# Reading the interface of a minibinder for 6-carboxy-5,6,7,8-tetrahydropterin synthase

The starting design is a helical, 64-residue minibinder that lays its third helix against bacterial 6-carboxy-5,6,7,8-tetrahydropterin synthase. All structures and outcomes here are computed, and none comes from a measurement.

Target sequence: MFIIERDYRFEAARVLPKLTDDHPCSRLHGHAFGVTLVVKGELDKEKEWVVDYYEIDKIYKEKIHKILDHGYLNEVKGLENPTTENMARWIFERVREELDGLIEIVISEEGETRCRYGLEIV

Starting binder sequence: GLRELLEFLLENLDNFPLPDEAKELLEEIKDDVDGLSEEEIEEMRRAIVRVIVEYTRRNRWWRR

The two are predicted to dock like this:
């Protein structure tokens, strides 16, 4: 078994609507978010890779990047309360539909925080 | 959407030293969002999100 990772980045604005007015994140703010897709599997018998990185890029671009990048997260269905925990789960569920080997999503804010979600946390 | 992002910038202009001409342009654009092409909307949205991200970085208490 092998584990491979692919890193992506997007920027977006959001509010965290469940906070009181005196919390800064209750107001519109934004971050550069890092997204890591963690994929596990056996090697393909011919190609001897787990999966083509280009295929991962295609899935991420179409299912995630086009929707989130340079957007307002709260208007995205399922992200009305866009904590990194909810973002990680939302991303995992969408990518998992197209990528069977996906075991974990990691979301980071500005490279300073990390939230992990998935079937296997590595 | 674009209108909400424009409102945020305009409410926080004192924190961003923009020329008076740029401030006036943003007000005009906010009032005429329906007149923008899809390309213009995308370009403006991206620029506004970039400003919001930069503003958040300067105000470290907004990190979550």
């Amino acid at each position: 078994m092998f584990i491979i990772e692919r890193d992506y980045r997007f920027e977006a604005a959001r509010v965290l609507p469940k906070l009181t007015d005196d919390h800064p994140c209750s107001r519109l703010h934004g971050h550069a978010f890092g997204v890591t897709l963690v994929v596990k599997g056996e090697l393909d018998k011919e190609k001897e890779w787990v999966v083509d990185y280009y295929e991962i890029d295609k899935i991420y671009k179409e299912k995630i990047h086009k929707i989130l990048d340079h957007g307002y997260l709260n208007e995205v269905k399922g992200l009305e309360n866009p904590t990194t925990e909810n973002m990680a789960r939302w991303i995992f569920e969408r990518v998992r539909e197209e990528l069977d080997g996906l075991i974990e999503i990691v979301i980071s804010e500005e490279g300073e925080t990390r939230c992990r979600y998935g079937l296997e946390i590595v | 959407g674009l209108r909400e992002l424009l409102e945020f910038l305009l409410e926080n202009l004192d924190n961003f030293p923009l020329p008076d001409e740029a401030k006036e342009l943003l007000e005009e654009i906010k009032d005429d969002v329906d007149g923008l092409s899809e390309e213009e909307i995308e370009e403006m949205r991206r620029a506004i999100v970039r400003v919001i991200v930069e503003y958040t970085r300067r105000n470290r208490w907004w990190r979550r």

Along helix 3, the binder's Val49, Ile52, Val53 and Thr56 cover two target strand segments, Glu11 to Ala13 and His29 to His31, while its Arg45 and Arg46 meet the loop around target His70. Helix 1 touches target Leu28, and the binder's C-terminal tail offers two tryptophans to target Pro24 and two arginines to target glutamates.

Each round mutates the best design so far, called the template.

## Round 1

With V49L+T56N+W62E, the binder likely ranks far below the template in predicted binding. In the template, Val49 rests against target Glu11, Ala12 and His70, Thr56 hydrogen-bonds to the backbone of target Gly30, and Trp62 covers target Pro24 and His29. The variant cannot be placed reliably, so we cannot tell which of these three sites suffers most.

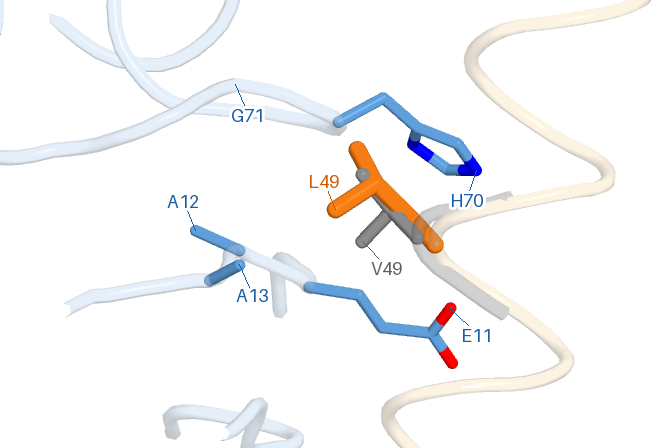
V49L beside target Glu11, Ala12 and His70, with the old side chain gray, the new one orange and target residues blue. Each close-up shows one of several predicted models, with close polar atoms joined by dashes; the text counts only contacts that most of the models share.

## Round 2

Next to the template, the G1F+R45N+V49N variant is predicted to bind the target worse. Binder Gly1 and Arg45 originally form hydrogen bonds with target Glu75 and His70, respectively. The new arrangement is uncertain, but asparagine at binder position 49 may be costly, since a polar amide must shed water to sit where valine did.

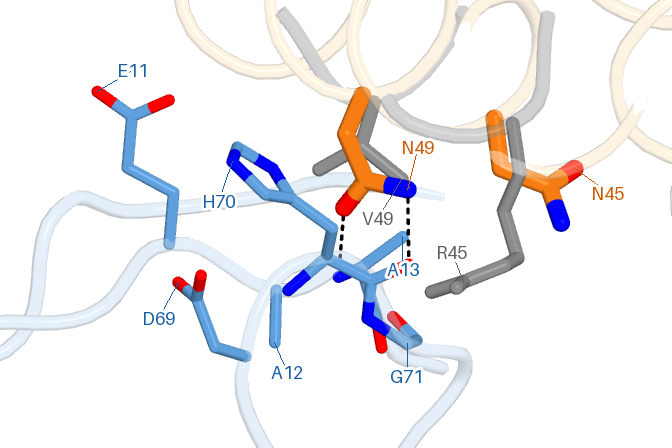
V49N and R45N near target Glu11, Ala12, Asp69 and His70.

## Round 3

Probably, R46K+V49I leaves predicted binding about as tight as before. Binder Lys46 still leans on target His70 but lacks arginine's salt bridge to target Asp69, while the larger Ile49 adds contact with target Gly71. Some tail contacts also disappear. Gains and losses may cancel, and the template stays.

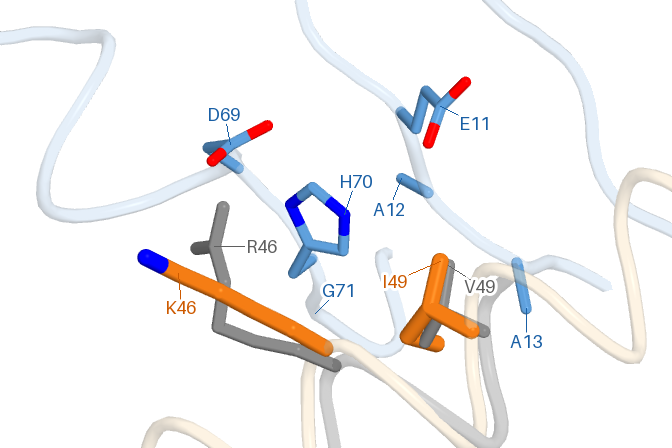
V49I and R46K with target Ala12, Asp69, His70 and Gly71.

## Round 4

With E4K+V53I, the binder is expected to rank alongside the template. Binder Lys4 touches target Glu75 and removes a close pairing of negative charges, while Ile53 meets the same target residues as valine: Glu11, Gly30 and His31. Relieving an apparent repulsion need not bring a gain, and neither mutation is kept.

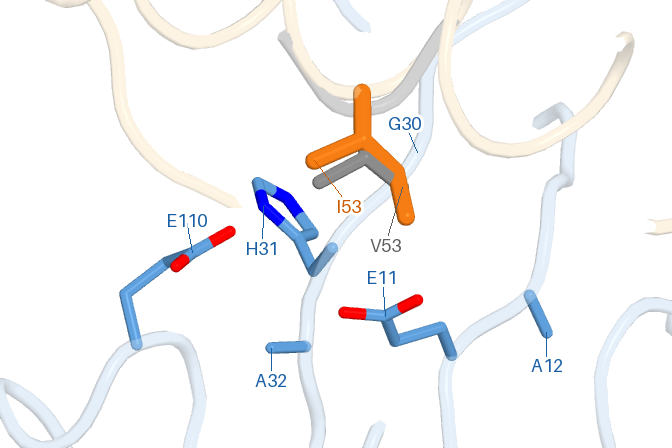
V53I against target Glu11, Gly30 and His31.

## Round 5

Compared with the template, the I52Y+R63E variant has weaker computed binding. Binder Ile52 normally nestles among target Ala13, Leu28 and His29, and Arg63 pairs with target Glu112. No dependable pose emerges for the variant. Tyrosine may be too bulky for that niche, glutamate may repel the former salt-bridge partner, or both.

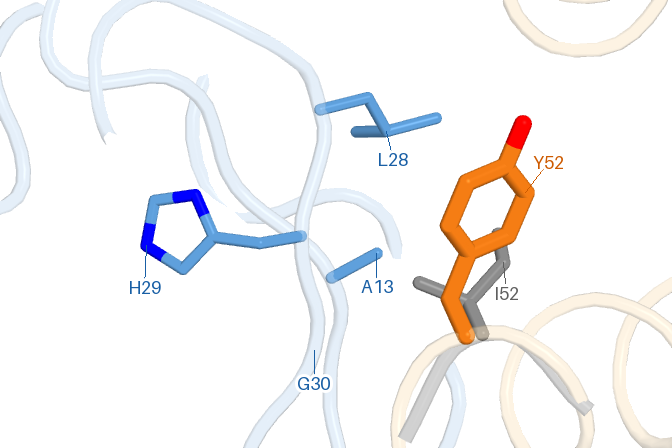
I52Y among target Ala13, Leu28 and His29.

## Round 6

G1F+I52H is predicted to leave the binder holding the target far less tightly. Its placement is too uncertain to show what becomes of the bond from binder Gly1 to target Glu75. A polar ring again replaces binder Ile52, suggesting that this niche prefers an aliphatic side chain, although G1F has also appeared only in losing variants.

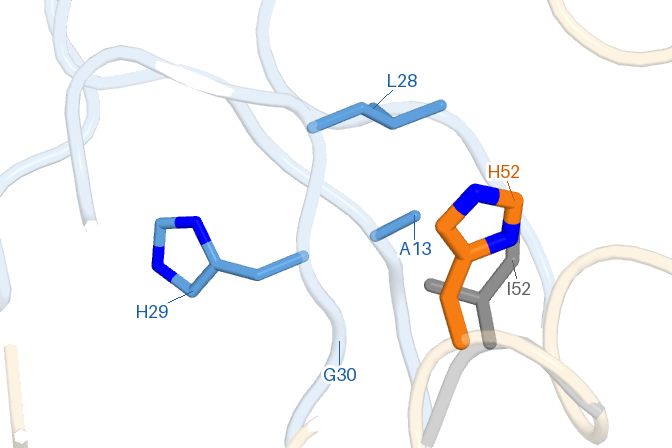
I52H with target Ala13, Leu28, His29 and Gly30.

## Round 7

With F8L+E54R+W62Y, the binder likely ranks above the template in modelled binding. Binder Tyr62 preserves tryptophan's packing against target Pro24 and His29 and adds a backbone hydrogen bond to target His31, though neighbouring Trp61 loosens from target Pro24. Where Phe8 touched target Leu28, Leu8 meets target Tyr72, and binder Asn12 and Phe16 take over at Leu28.

Binder position 54 makes no lasting contact before or after. Wider coverage of the target's nonpolar side chains may explain the gain, but no mutation is isolated. All three enter the template.

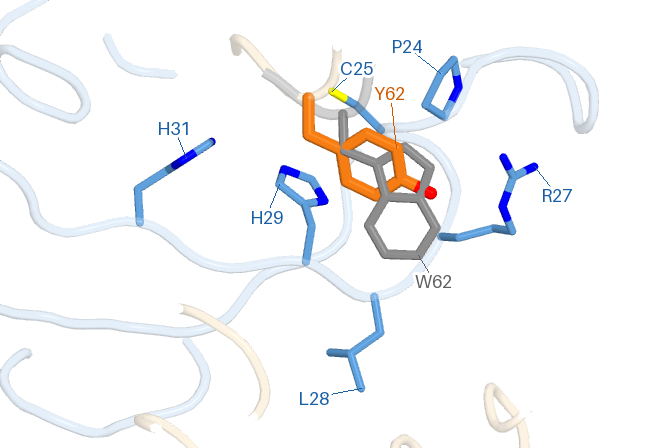
W62Y beside target Pro24, His29 and His31.

## Round 8

Next to the new template, the G35E+W61K variant is predicted to bind about equally well. Binder position 35, on helix 2, stays out of steady contact. Lys61 lies against target Pro24, which tryptophan only grazed, but brings its positive charge near target Arg27. These effects may offset each other, and the pair is not adopted.

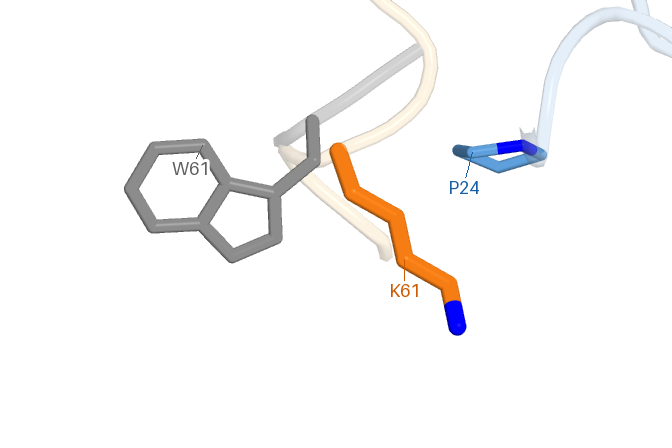
W61K next to target Pro24.

## Round 9

Probably, R46S+R63K leaves computed affinity about where it was. Binder Ser46 still touches target His70 but gives up the hydrogen bond to it and the salt bridge to target Asp69. Lys63 preserves the salt bridge to target Glu112. Neither arginine seems indispensable, though the template retains both.

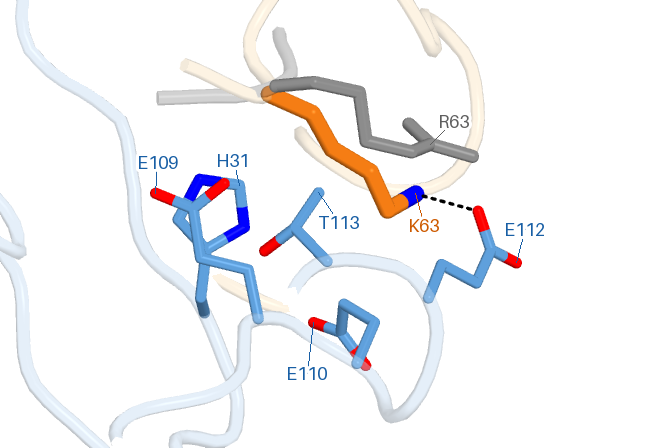
R63K near target His31, Glu110 and Glu112.

## Round 10

With F16A+V49I+R64E, the design is expected to rank below the template as a binder. Ala16 no longer reaches target Leu28. Glu64 loses all that arginine supplied: a salt bridge to target Glu85, packing against target Leu16 and Cys25, and backbone hydrogen bonds to target Arg14 and Glu109.

Ile49 adds contact with target Ala13 and Gly71, and binder Arg60 finds target Glu112, but this does not compensate. Because V49I was tolerated in round 3, the other two mutations are the likelier causes.

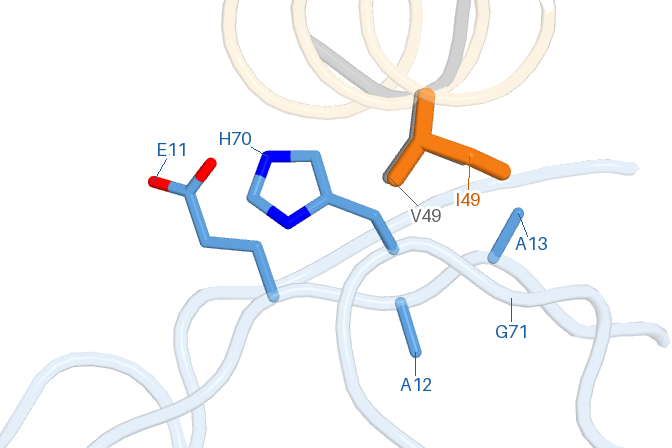
V49I against target Glu11, Ala12, Ala13, His70 and Gly71.

## Round 11

Relative to the template, the L5K+L8D variant binds worse in the prediction. Both binder leucines had rested on target Tyr72. Now Lys5 lies against target Glu75, and Asp8 has no stable partner. Helix 1 appears to shift, bringing binder Leu9 onto target Tyr72 and binder Leu13 onto target Leu28, while hydrogen bonds from binder Gly1 and Arg45 are lost. Charged side chains plausibly make poor cover for an aromatic ring.

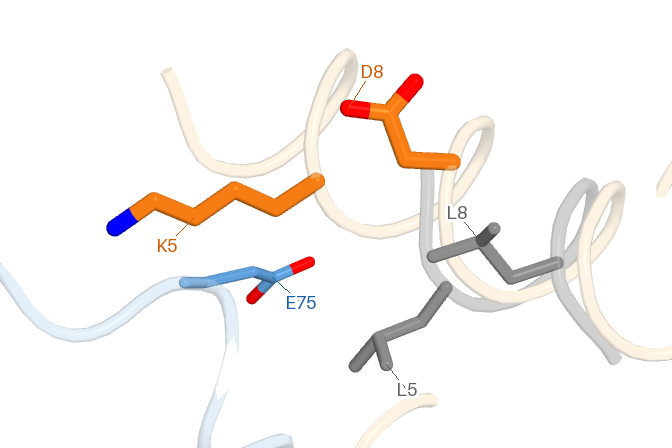
L5K and L8D near target Glu75, with the old binder laid onto the new pose.

## Round 12

R50S+W61K probably tightens predicted binding. Binder Arg50 only brushed target Glu11 and His70, whereas the short Ser50 hydrogen-bonds to that histidine. Lys61 again settles on target Pro24, and binder Asn12 eases away from target Leu28. Since W61K brought no gain alongside G35E, the serine is the likelier contributor, though it is not tested alone. Both mutations join the template.

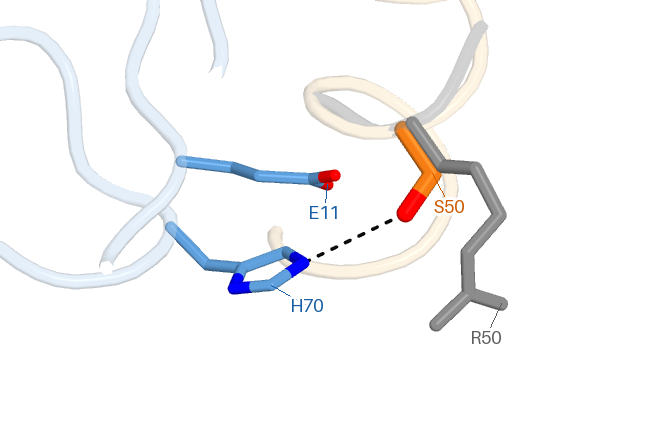
R50S beside target Glu11 and His70.

## Round 13

With V49S+S50L+T56Q, the binder likely falls far below the template in computed binding. There is no trustworthy pose, so we must reason from the old contacts. Ser49 offers less nonpolar surface to target Ala12 and His70, Leu50 lacks a hydroxyl for that histidine, and Gln56 may be too long to bond with the backbone of target Gly30.

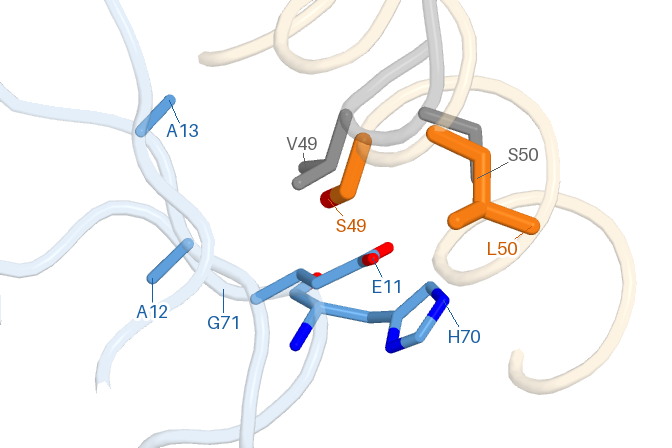
V49S and S50L near target Glu11, Ala12 and His70.

## Round 14

Next to the template, the N12Q+V49N variant is modelled as binding worse. Binder Gln12 packs against target Leu28 and Tyr72, where asparagine made only glancing contact with the target. Asn49 keeps valine's partners and adds hydrogen bonds to the backbone of target His70 and Gly71, while binder Arg45 loses one to target Asp69.

These mostly richer contacts do not explain the decline. As in round 2, burying an amide may cost more than its hydrogen bonds repay.

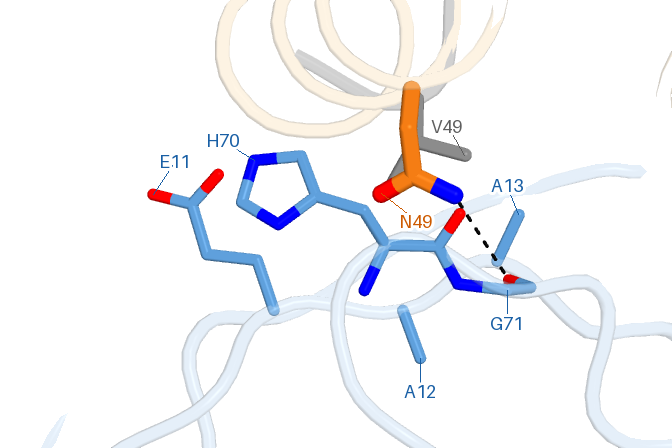
V49N with target Ala12, His70 and Gly71.

## Round 15

R45Q+T56S is expected to leave the binder holding the target more tightly. Binder Gln45 keeps the hydrogen bond to the backbone of target His70 but drops the one to Asp69. Ser56 reproduces threonine's packing against target His29 and Gly30 and its bond to the Gly30 backbone. Binder Lys61 now lies near the like charge of target Arg27. Nothing in these contacts clearly accounts for the gain, and both mutations are carried forward.

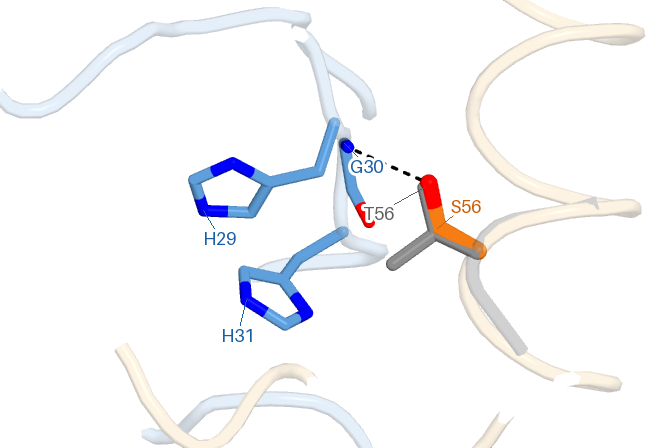
T56S against target His29, Gly30 and His31.

## Round 16

With L9M+Q45I+S50M, the binder likely ranks below the template in predicted affinity. Binder Ile45 and Met50 merely skim target His70, where their predecessors both made hydrogen bonds. Met9 gains contact with target Tyr72, but binder Gly1 releases target Glu75 and Leu8 leaves target Leu28. Added packing here and elsewhere seems insufficient to replace the lost interactions.

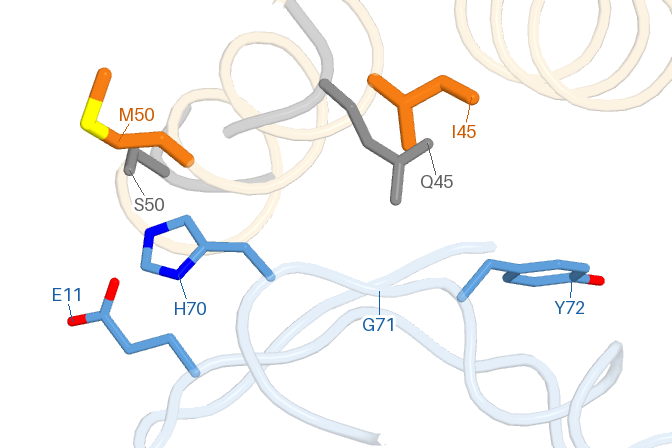
Q45I and S50M around target Glu11, His70, Gly71 and Tyr72.

## The resulting design

The best design overall is the round 15 template, which carries F8L+R45Q+R50S+E54R+T56S+W61K+W62Y. It is predicted to bind far better than the starting design, and its interface is modelled with confidence.

Final binder sequence: GLRELLELLLENLDNFPLPDEAKELLEEIKDDVDGLSEEEIEEMQRAIVSVIVRYSRRNRKYRR

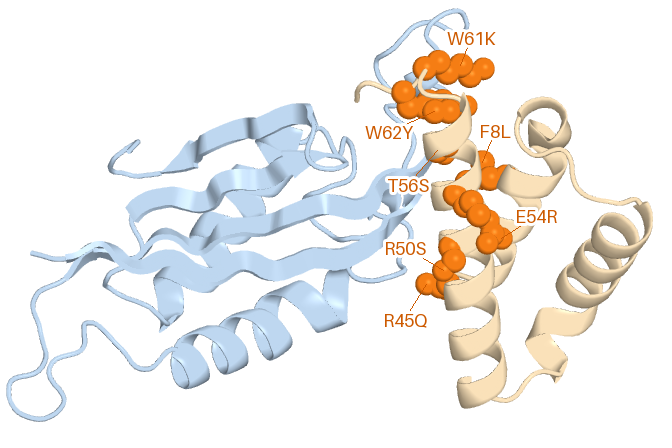
The whole final complex, with the target pale blue, the binder pale orange and side chains that differ from the start as orange spheres.

## What this target wants from a binder

The predictions favor an aliphatic centre on binder helix 3: valine or isoleucine at 49 and 53 and isoleucine at 52, covering the target strands around Ala12 and Gly30. Beside it they favor neutral hydrogen-bonding groups, with Gln45 and Ser50 addressing target His70 and a small hydroxyl side chain at 56 reaching the backbone of target Gly30. Binder position 46 appears more forgiving.

On one flank, binder Leu5, Leu8 and Phe16 provide nonpolar cover for target Tyr72 and Leu28. On the other, the favored tail has Lys61 and an aromatic residue at 62 against target Pro24, a positive charge near target Glu112, and Arg64 paired with target Glu85.

The predictions disfavor variants with polar residues at binder position 49, rings at 52, amides at 56, nonpolar replacements at 45 and 50, charges at 5 and 8, or glutamate at 62 to 64. Leucine at 49, alanine at 16 and phenylalanine at 1 also warrant caution. Because every round combines mutations, each of these preferences remains an inference.